User: The target is 3-dehydroquinate dehydratase from Nitrosococcus oceani, and the binder is a 71-residue minibinder. Where do they meet?

Target: MANLLVIHGPNLNLLGTREPKYYGSITLEAINSNLTHQAAQAGHHLTCFQANAEHILIEQIHSAAHQDIAFIIINPAAFTHTSIALRDALAAVAIPFIEVHLSNVHRREAFRRHSYFSDIAEGVISGLGPTGYELALQAVFARLLPP

Starting design: SKLRIVLYDDRLEITTKTANAVLSEDARRLGAQVRPDGDENVFTLRYPRREAERGIAMVMRAWERGMRAAH

The predicted pose of the binder on its target:
Amino acid sequence: MANLLVIHGPNLNLLGTREPKYYGSITLEAINSNLTHQAAQAGHHLTCFQANAEHILIEQIHSAAHQDIAFIIINPAAFTHTSIALRDALAAVAIPFIEVHLSNVHRREAFRRHSYFSDIAEGVISGLGPTGYELALQAVFARLLPP
Amino acid sequence: SKLRIVLYDDRLEITTKTANAVLSEDARRLGAQVRPDGDENVFTLRYPRREAERGIAMVMRAWERGMRAAH
């Protein structure tokens, strides 16, 4: 039994209505519900959190250190390319995390090819749409298994 | 060990550290091209984008076996 946290960065609350060729039609609520259910079936507790403001995301990460969160799945959205502060929050709490992107950031504009998170993340999953979250969760389950 | 999975329009790329020998063998059984890159391996599977889920599931199963064998 472990406590898991999924963090969604800015504008992901609009998922399902914006740029469907990049993100598909599934809503963030559907993603969250599916991940929560899969975690429960695996004997874990998973909560999801979304915010548009950098400082609110940072505060949520700080709170995770006091909530016995064992692993984080994060889609930092646009903060991927700009937020050293969010990166430093993750490094400071030292909770392992997997970085997820719905679209392939390396295929788009050149400024989207750099991530402030990938060098400290346990893994990166990009370009698989909502399936990327499910894969991240399966990777978390594998990492939580005893040797 | 780090795991990187990226889906392009024409391929799925998976990067892992070389110590994951089980994943390397299973990826080759799936028809993956394997390219070393420093202390990592890049596995490439070429198939239509909408059929990627089968390849991903197979790779994840192999990755889980490799993680357990490494412990």

Reply: The site comprises the target's G123 to S126 strand, its helix around L135 to R143, and nearby loops. The binder's first strand pairs with that strand through backbone hydrogen bonds from L3, I5 and L7, while its second helix rests I56, M60, W63 and M67 against the target helix. All structures and outcomes here come from computation, with no affinity measured. Residues I cite from 98 upward are the target's; the rest are the binder's.

User: Assess whether Q33R/Y47W/R50A damages binding to the target.

Reply: It doesn't; predicted binding is stable. None of these positions holds a lasting contact with the target, before or after. The first strand gains contacts and the second helix loses some. The starting sequence remains the working design.

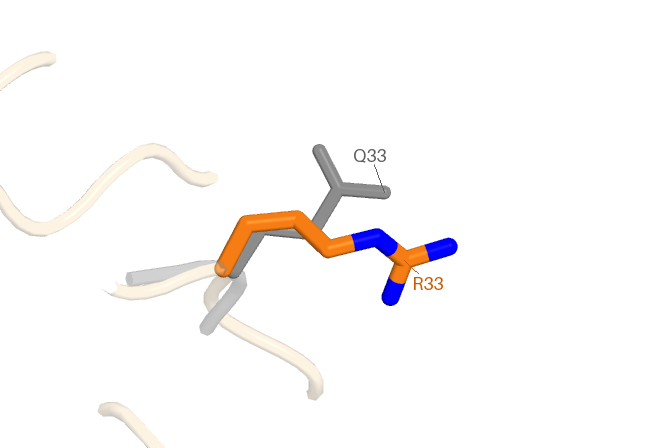
Q33R, with no target residue near enough to draw; close-ups show old side chains in gray, new ones in orange and target residues in blue. Dashes in these pictures mark polar contacts in a single prediction; only those that persist from model to model count as bonds in the text.

User: After the D26P mutation, does binding go down?

Reply: No, it is predicted to go up, and D26P enters the working design. Neither residue engages the target from this spot in the first helix, so contacts don't explain the gain. Proline restricts the backbone, which might favor a useful local shape.

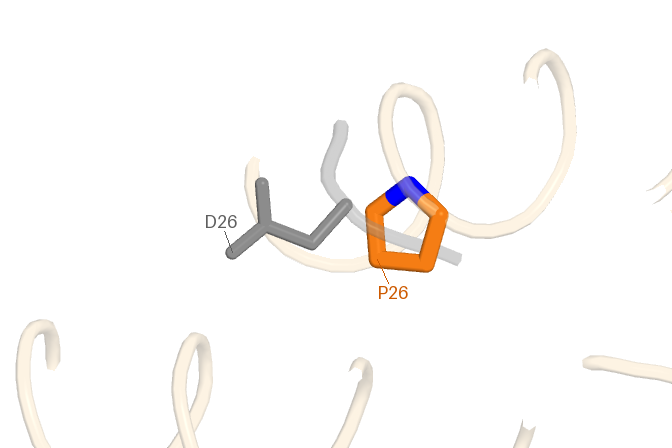
D26P, with no target residue within drawing range.

User: Is R4E/R11Y/T16V bad news for binding?

Reply: No, good news: predicted binding rises sharply, and all three mutations are kept. On the first strand, E4 lies against target V124 as R4 did; positions 11 and 16 stay off the interface. K2 moves its hydrogen bond from the backbone of target D119 to that of S118, and M67 gains contact with target A142. No single mutation can be credited.

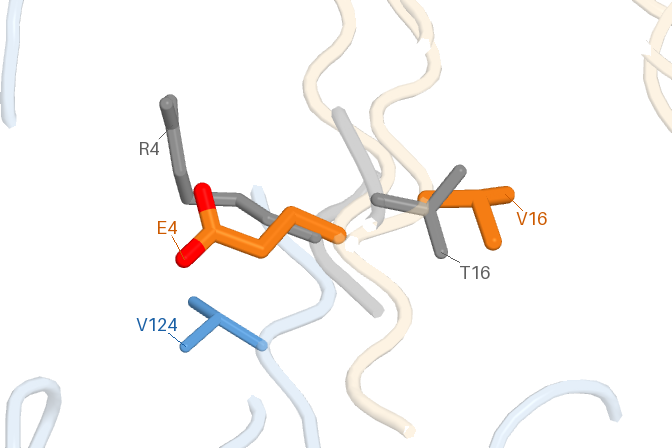
R4E and T16V, with target V124.

User: If we introduce S1E/I56V/M67D, should we expect the binder to improve?

Reply: No, expect a large decline, so the candidate is dropped. E1 loses serine's backbone hydrogen bond to target R143. V56 still reaches L128 and L135, but D67 only grazes A142, where methionine covered A142 and R143. M60 and W63 also leave target A139. Shorter side chains may loosen the fit between the helices.

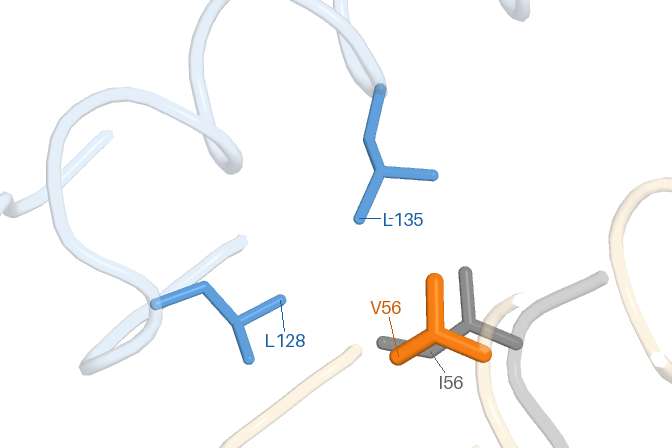
I56V, with target L128 and L135.

User: Is binding diminished in the Q33R/D39P/N41A candidate?

Reply: Yes, predicted binding is diminished, and the working design stands. These positions make no lasting target contact in either form, yet S1 loses its bond to target R143 and W63 leaves A139. The effect is presumably indirect.

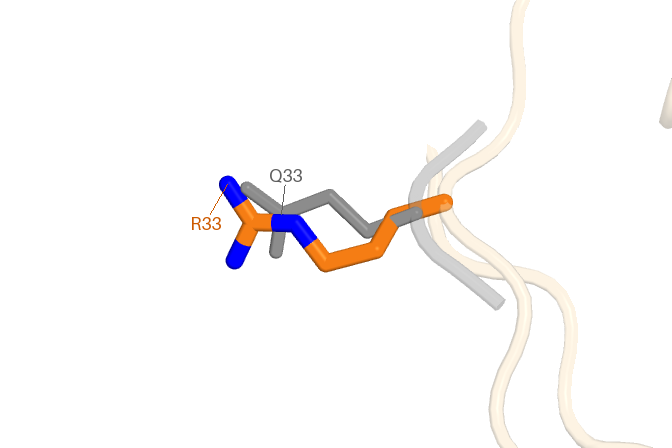
Q33R, with no target residue close enough to show.

User: Does Q33R alone enhance binding?

Reply: No, computed binding is essentially unaltered, and it is not kept. This third-strand position stays off the target, although R68 and H71 gain contacts with target L145. That points toward D39P, N41A or the combination as the source of the previous decline.

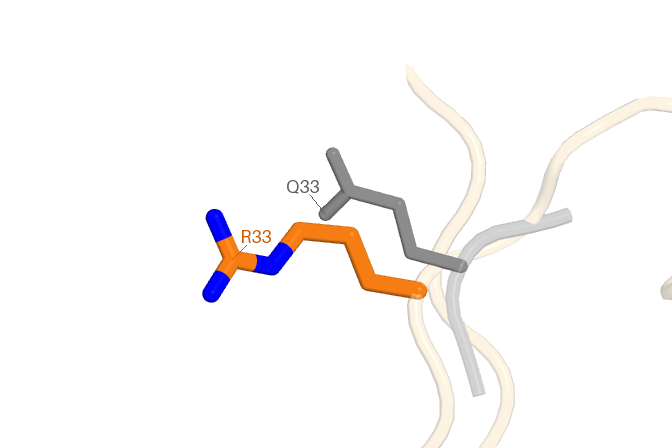
Q33R, with the target outside drawing range.

User: Assess whether E4R/T15V/N41L damages binding.

Reply: It does; modelled binding suffers, so the candidate is set aside. E4 rests on target V124, whereas R4 only brushes V124 and H106. Positions 15 and 41 remain outside the interface. M60 trades target A139 for L135 and M67 loses A142, so the changes reach beyond the strand.

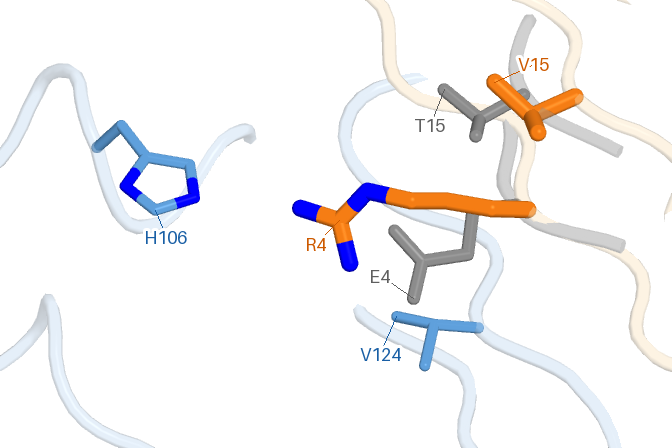
E4R and T15V, with target H106 and V124.

User: After L3F/E4L/H71R, does binding go down?

Reply: Yes, it goes down in the prediction, and nothing is kept. L3 contributes backbone pairing; F3 also presses against target I98, G123, I125 and A139. L4 retains V124, and R71 moves from P146 to L145. The binder shifts, with I56 losing L135 and M60 losing A139. Accommodating the ring may cost helix packing, though it is not tested alone.

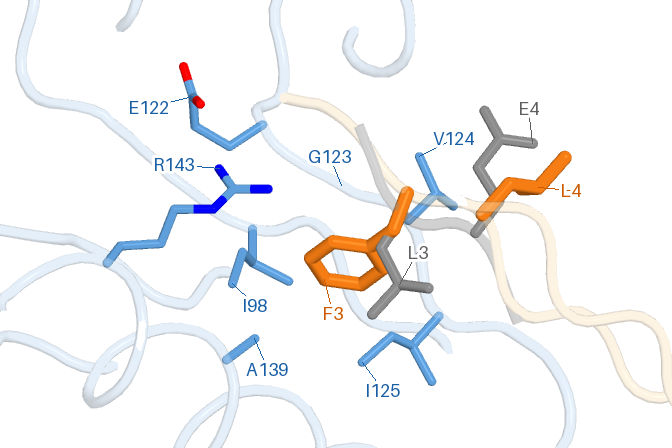
L3F and E4L, with target I98, E122 to I125, A139 and R143.

User: Is E4R/E64M/H71Q bad news for binding?

Reply: Yes, predicted binding suffers, so the working design stays. R4 exchanges contact with target V124 for a hydrogen bond to H106. M64 meets A142 as glutamate did, and Q71 leaves P146 for P147 and a bond to the R143 backbone. K2 switches back to D119 and W63 loses A139, which may outweigh the new bonds.

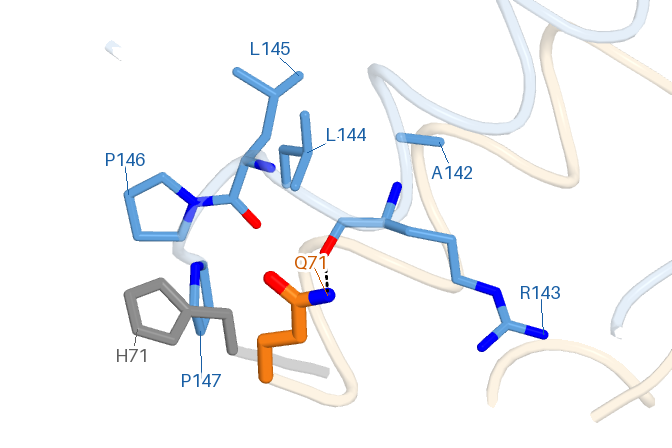
H71Q, with target A142 to P147.

User: If we introduce H71M, should we expect improvement?

Reply: No, expect no meaningful change; H71 stays. At the binder's tip, methionine spreads over target L145, P146 and P147, where histidine meets P146. These nonpolar neighbors suit methionine, but W63 loses A139, perhaps offsetting any benefit.

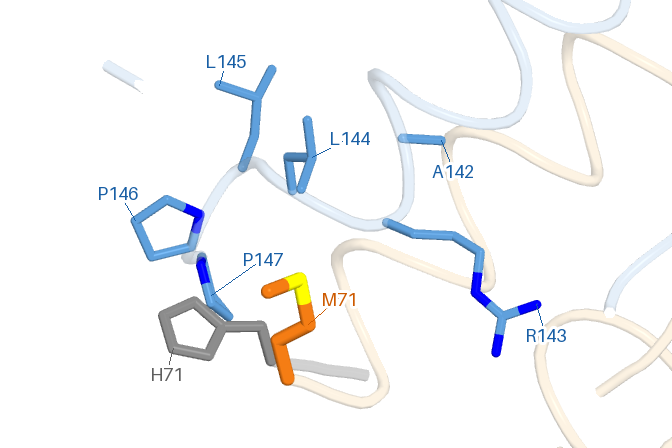
H71M, with target A142 to P147.

User: Is binding diminished in the K2N candidate?

Reply: Yes, greatly diminished in the prediction, so K2 stays. Lysine reaches from the first strand to hydrogen-bond with the backbone of target S118, while asparagine merely skims A121 and E122. M60 and W63 also lose A139. This single mutation suggests that lysine's length, positive charge or both help anchor the binder.

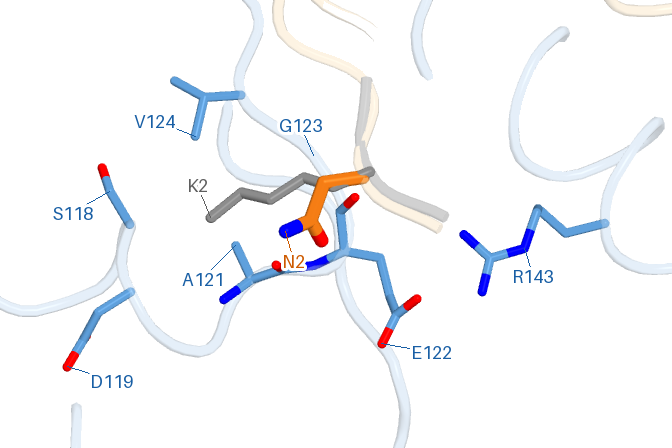
K2N, with target S118, D119, A121 to V124 and R143.

User: Does E25R/Y47W/A70E enhance binding?

Reply: Yes, it enhances predicted binding and becomes the working design. The positions lie in the first helix, fourth strand and second helix, and none steadily touches the target before or after. The contacts leave this gain unexplained.

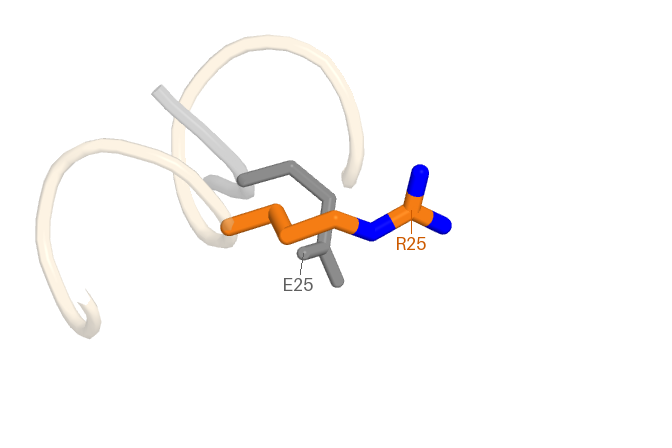
E25R, with no target residue near enough to draw.

User: Assess whether Q33R/N41Y/R50A damages binding.

Reply: It doesn't; computed binding is stable, and the working design is unchanged. Old and new residues alike sit outside the interface. K2 picks up target E122 and H71 adds contacts with the target's tail, to no clear benefit.

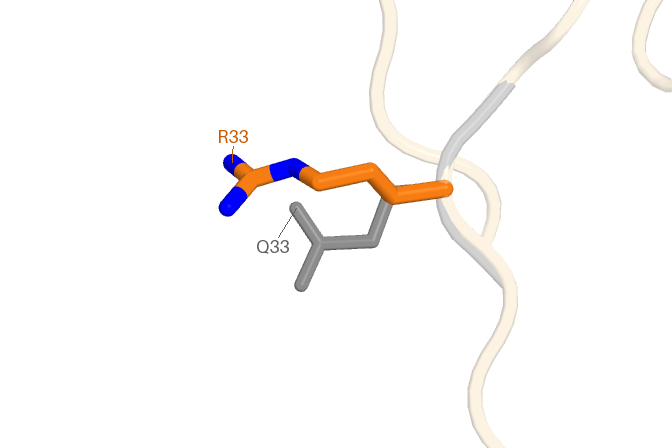
Q33R, with no target residue in range.

User: After L3Y/R68F/H71Y, does binding go down?

Reply: Yes, predicted binding falls steeply, and the candidate is dropped. Y3 leans on target G123 and I125 but loses the backbone pairing with E122, while I5 loses I125. F68 gives up arginine's faint contacts, and Y71 loses histidine's hold on R143 and L145. Crowding at the strand and release of the binder's tip could both contribute.

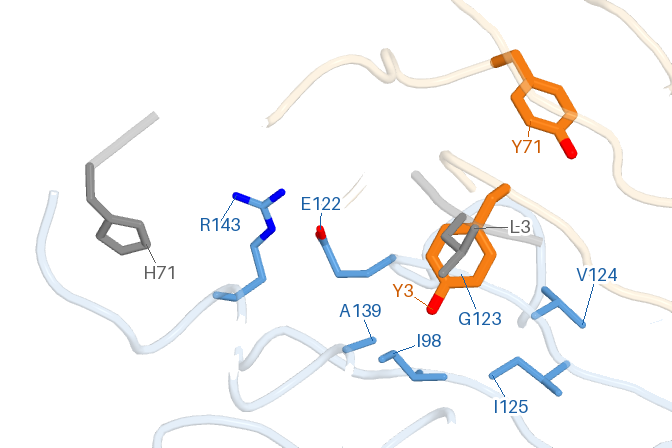
L3Y and H71Y, with target I98, E122 to I125, A139 and R143.

User: Is A27L/E64D bad news for binding?

Reply: No, modelled binding rises, and both mutations are carried forward. Position 27 in the first helix stays clear of the target, and D64 touches target A142 as E64 did. R68 now settles against A142, and H71 bonds to the L144 backbone. The shorter acid may help seat the helix end, or leucine may steady the fold; this candidate cannot separate them.

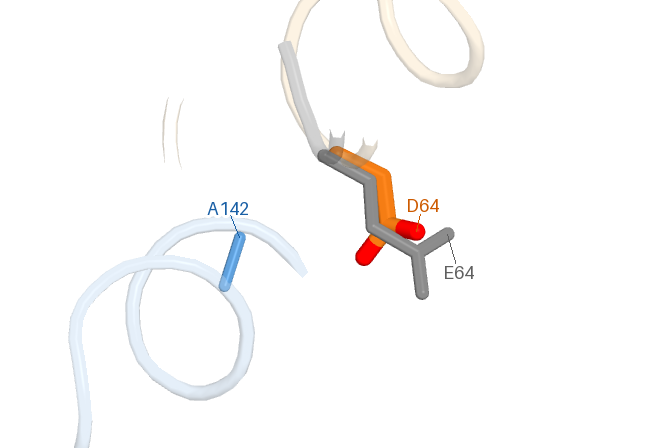
E64D, with target A142.

User: If we introduce M67E, should we expect improvement?

Reply: No, expect about the same binding, so M67 remains. Glutamate preserves the packing against target A142 and R143 and adds a salt bridge to R143. However, S1 and W63 lose their contacts with that arginine, so the new pairing may simply replace others.

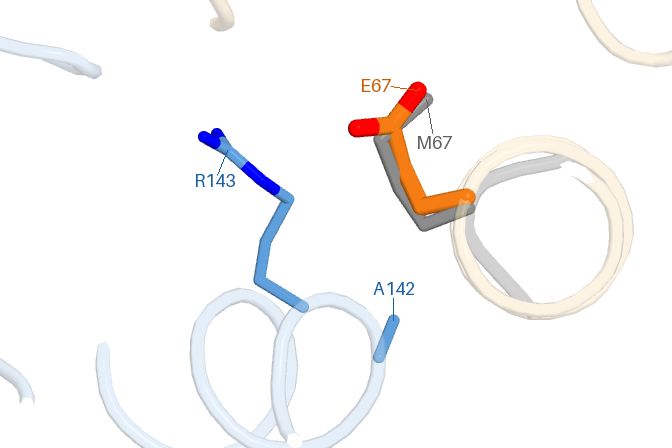
M67E, with target A142 and R143.

User: Is binding diminished in the I56L candidate?

Reply: No, predicted binding is undiminished but no better, so I56 stays. Isoleucine touches target L128 and L135, and leucine only L135. A nonpolar side chain of the same size seems adequate for this greasy patch, despite some lost contacts elsewhere.

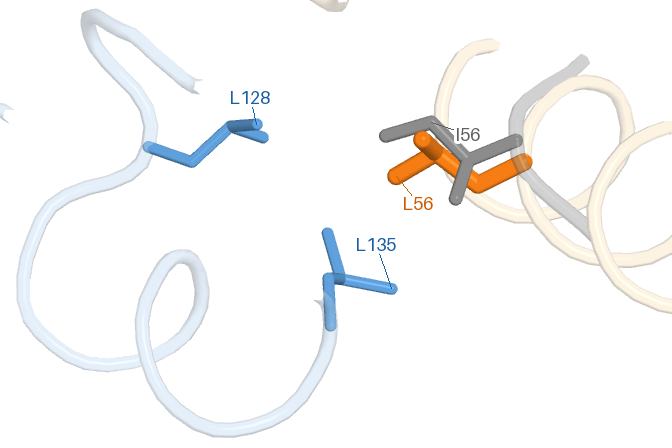
I56L, with target L128 and L135.

User: Does E4R/T15V/M58L enhance binding?

Reply: No, computed binding is about unaltered, and the candidate is not adopted. R4 swaps target V124 for a hydrogen bond to H106, and K2 moves from S118 to D119. Positions 15 and 58 stay off the interface. Arginine at position 4 is thus tolerable in this setting.

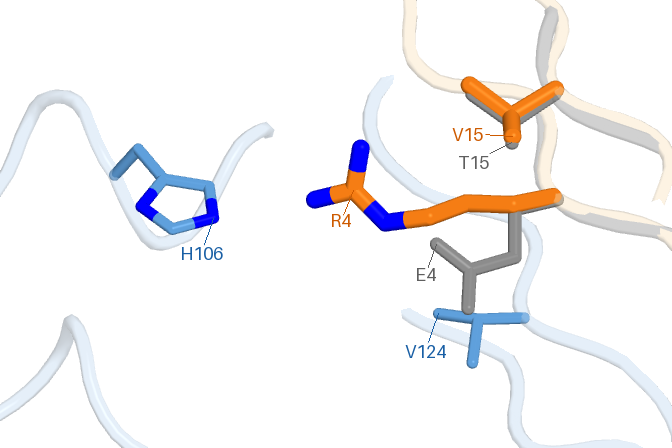
E4R and T15V, with target H106 and V124.

User: Assess whether I56V/M67W/R68T damages binding.

Reply: It does; predicted binding suffers heavily, and the working design stands. V56 loses target L128 and T68 loses A142. W67 keeps methionine's contacts and adds hydrogen bonds to the A142 and L144 backbones, but W63 loses both its bond and its packing with A139. Binder R49 also nears target R107, a likely repulsion. The blame cannot be assigned to one mutation.

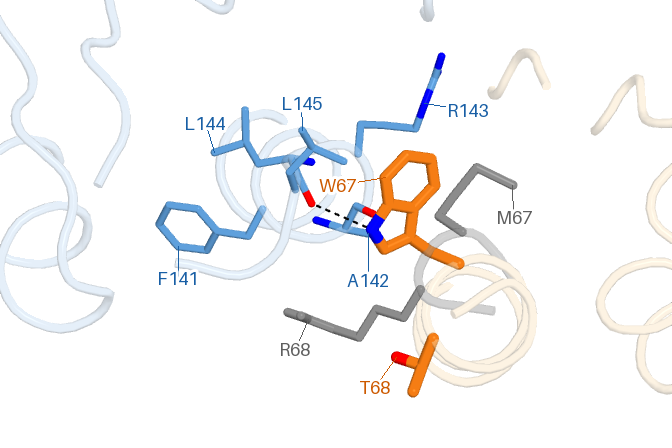
M67W and R68T, with target F141 to L145.

User: Which design comes out best overall?

Reply: The one carrying R4E/R11Y/T16V/E25R/D26P/A27L/Y47W/E64D/A70E. It is predicted to bind far better than the start, with a confidently modelled interface.

Final design: SKLEIVLYDDYLEITVKTANAVLSRPLRRLGAQVRPDGDENVFTLRWPRREAERGIAMVMRAWDRGMRAEH

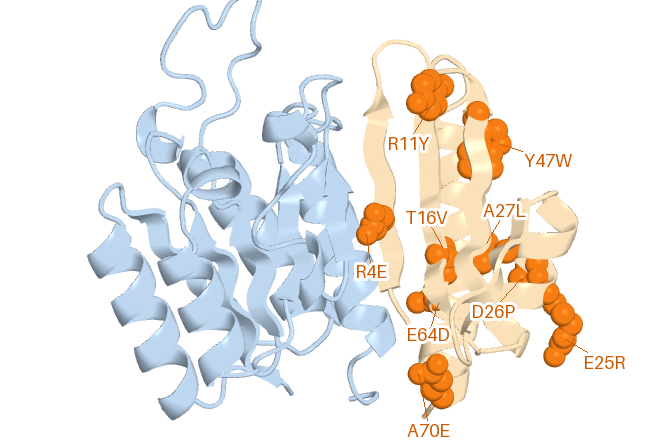
The final complex, with the target pale blue, the binder pale orange and side chains that differ from the start as orange spheres.

User: What does this target want from a binder?

Reply: The predictions favor a strand paired with target E122, V124 and S126 through the backbones of L3, I5 and L7, with lysine at position 2 reaching the backbone of S118 or D119. Glutamate at 4 belongs to the largest gain, though it is never tested alone.

They also favor a helix lying along the target's helix: isoleucine or leucine at 56 by L135, nonpolar M60 and aromatic W63 over A139, and methionine or glutamate at 67 against A142 and R143. D64, R68 and H71 extend that contact in the best design. Losing helix contact with A139 accompanies every decline, though some neutral candidates lose it too. Positions away from the interface also matter, as D26P shows.

The clearest thing to avoid is shortening K2 to asparagine. Aromatic rings at 3, valine at 56, and aspartate or tryptophan at 67 also look unfavorable, but appear only alongside other mutations. Extra contacts alone do not ensure better predicted binding; the predictions favor keeping strand and helix seated together.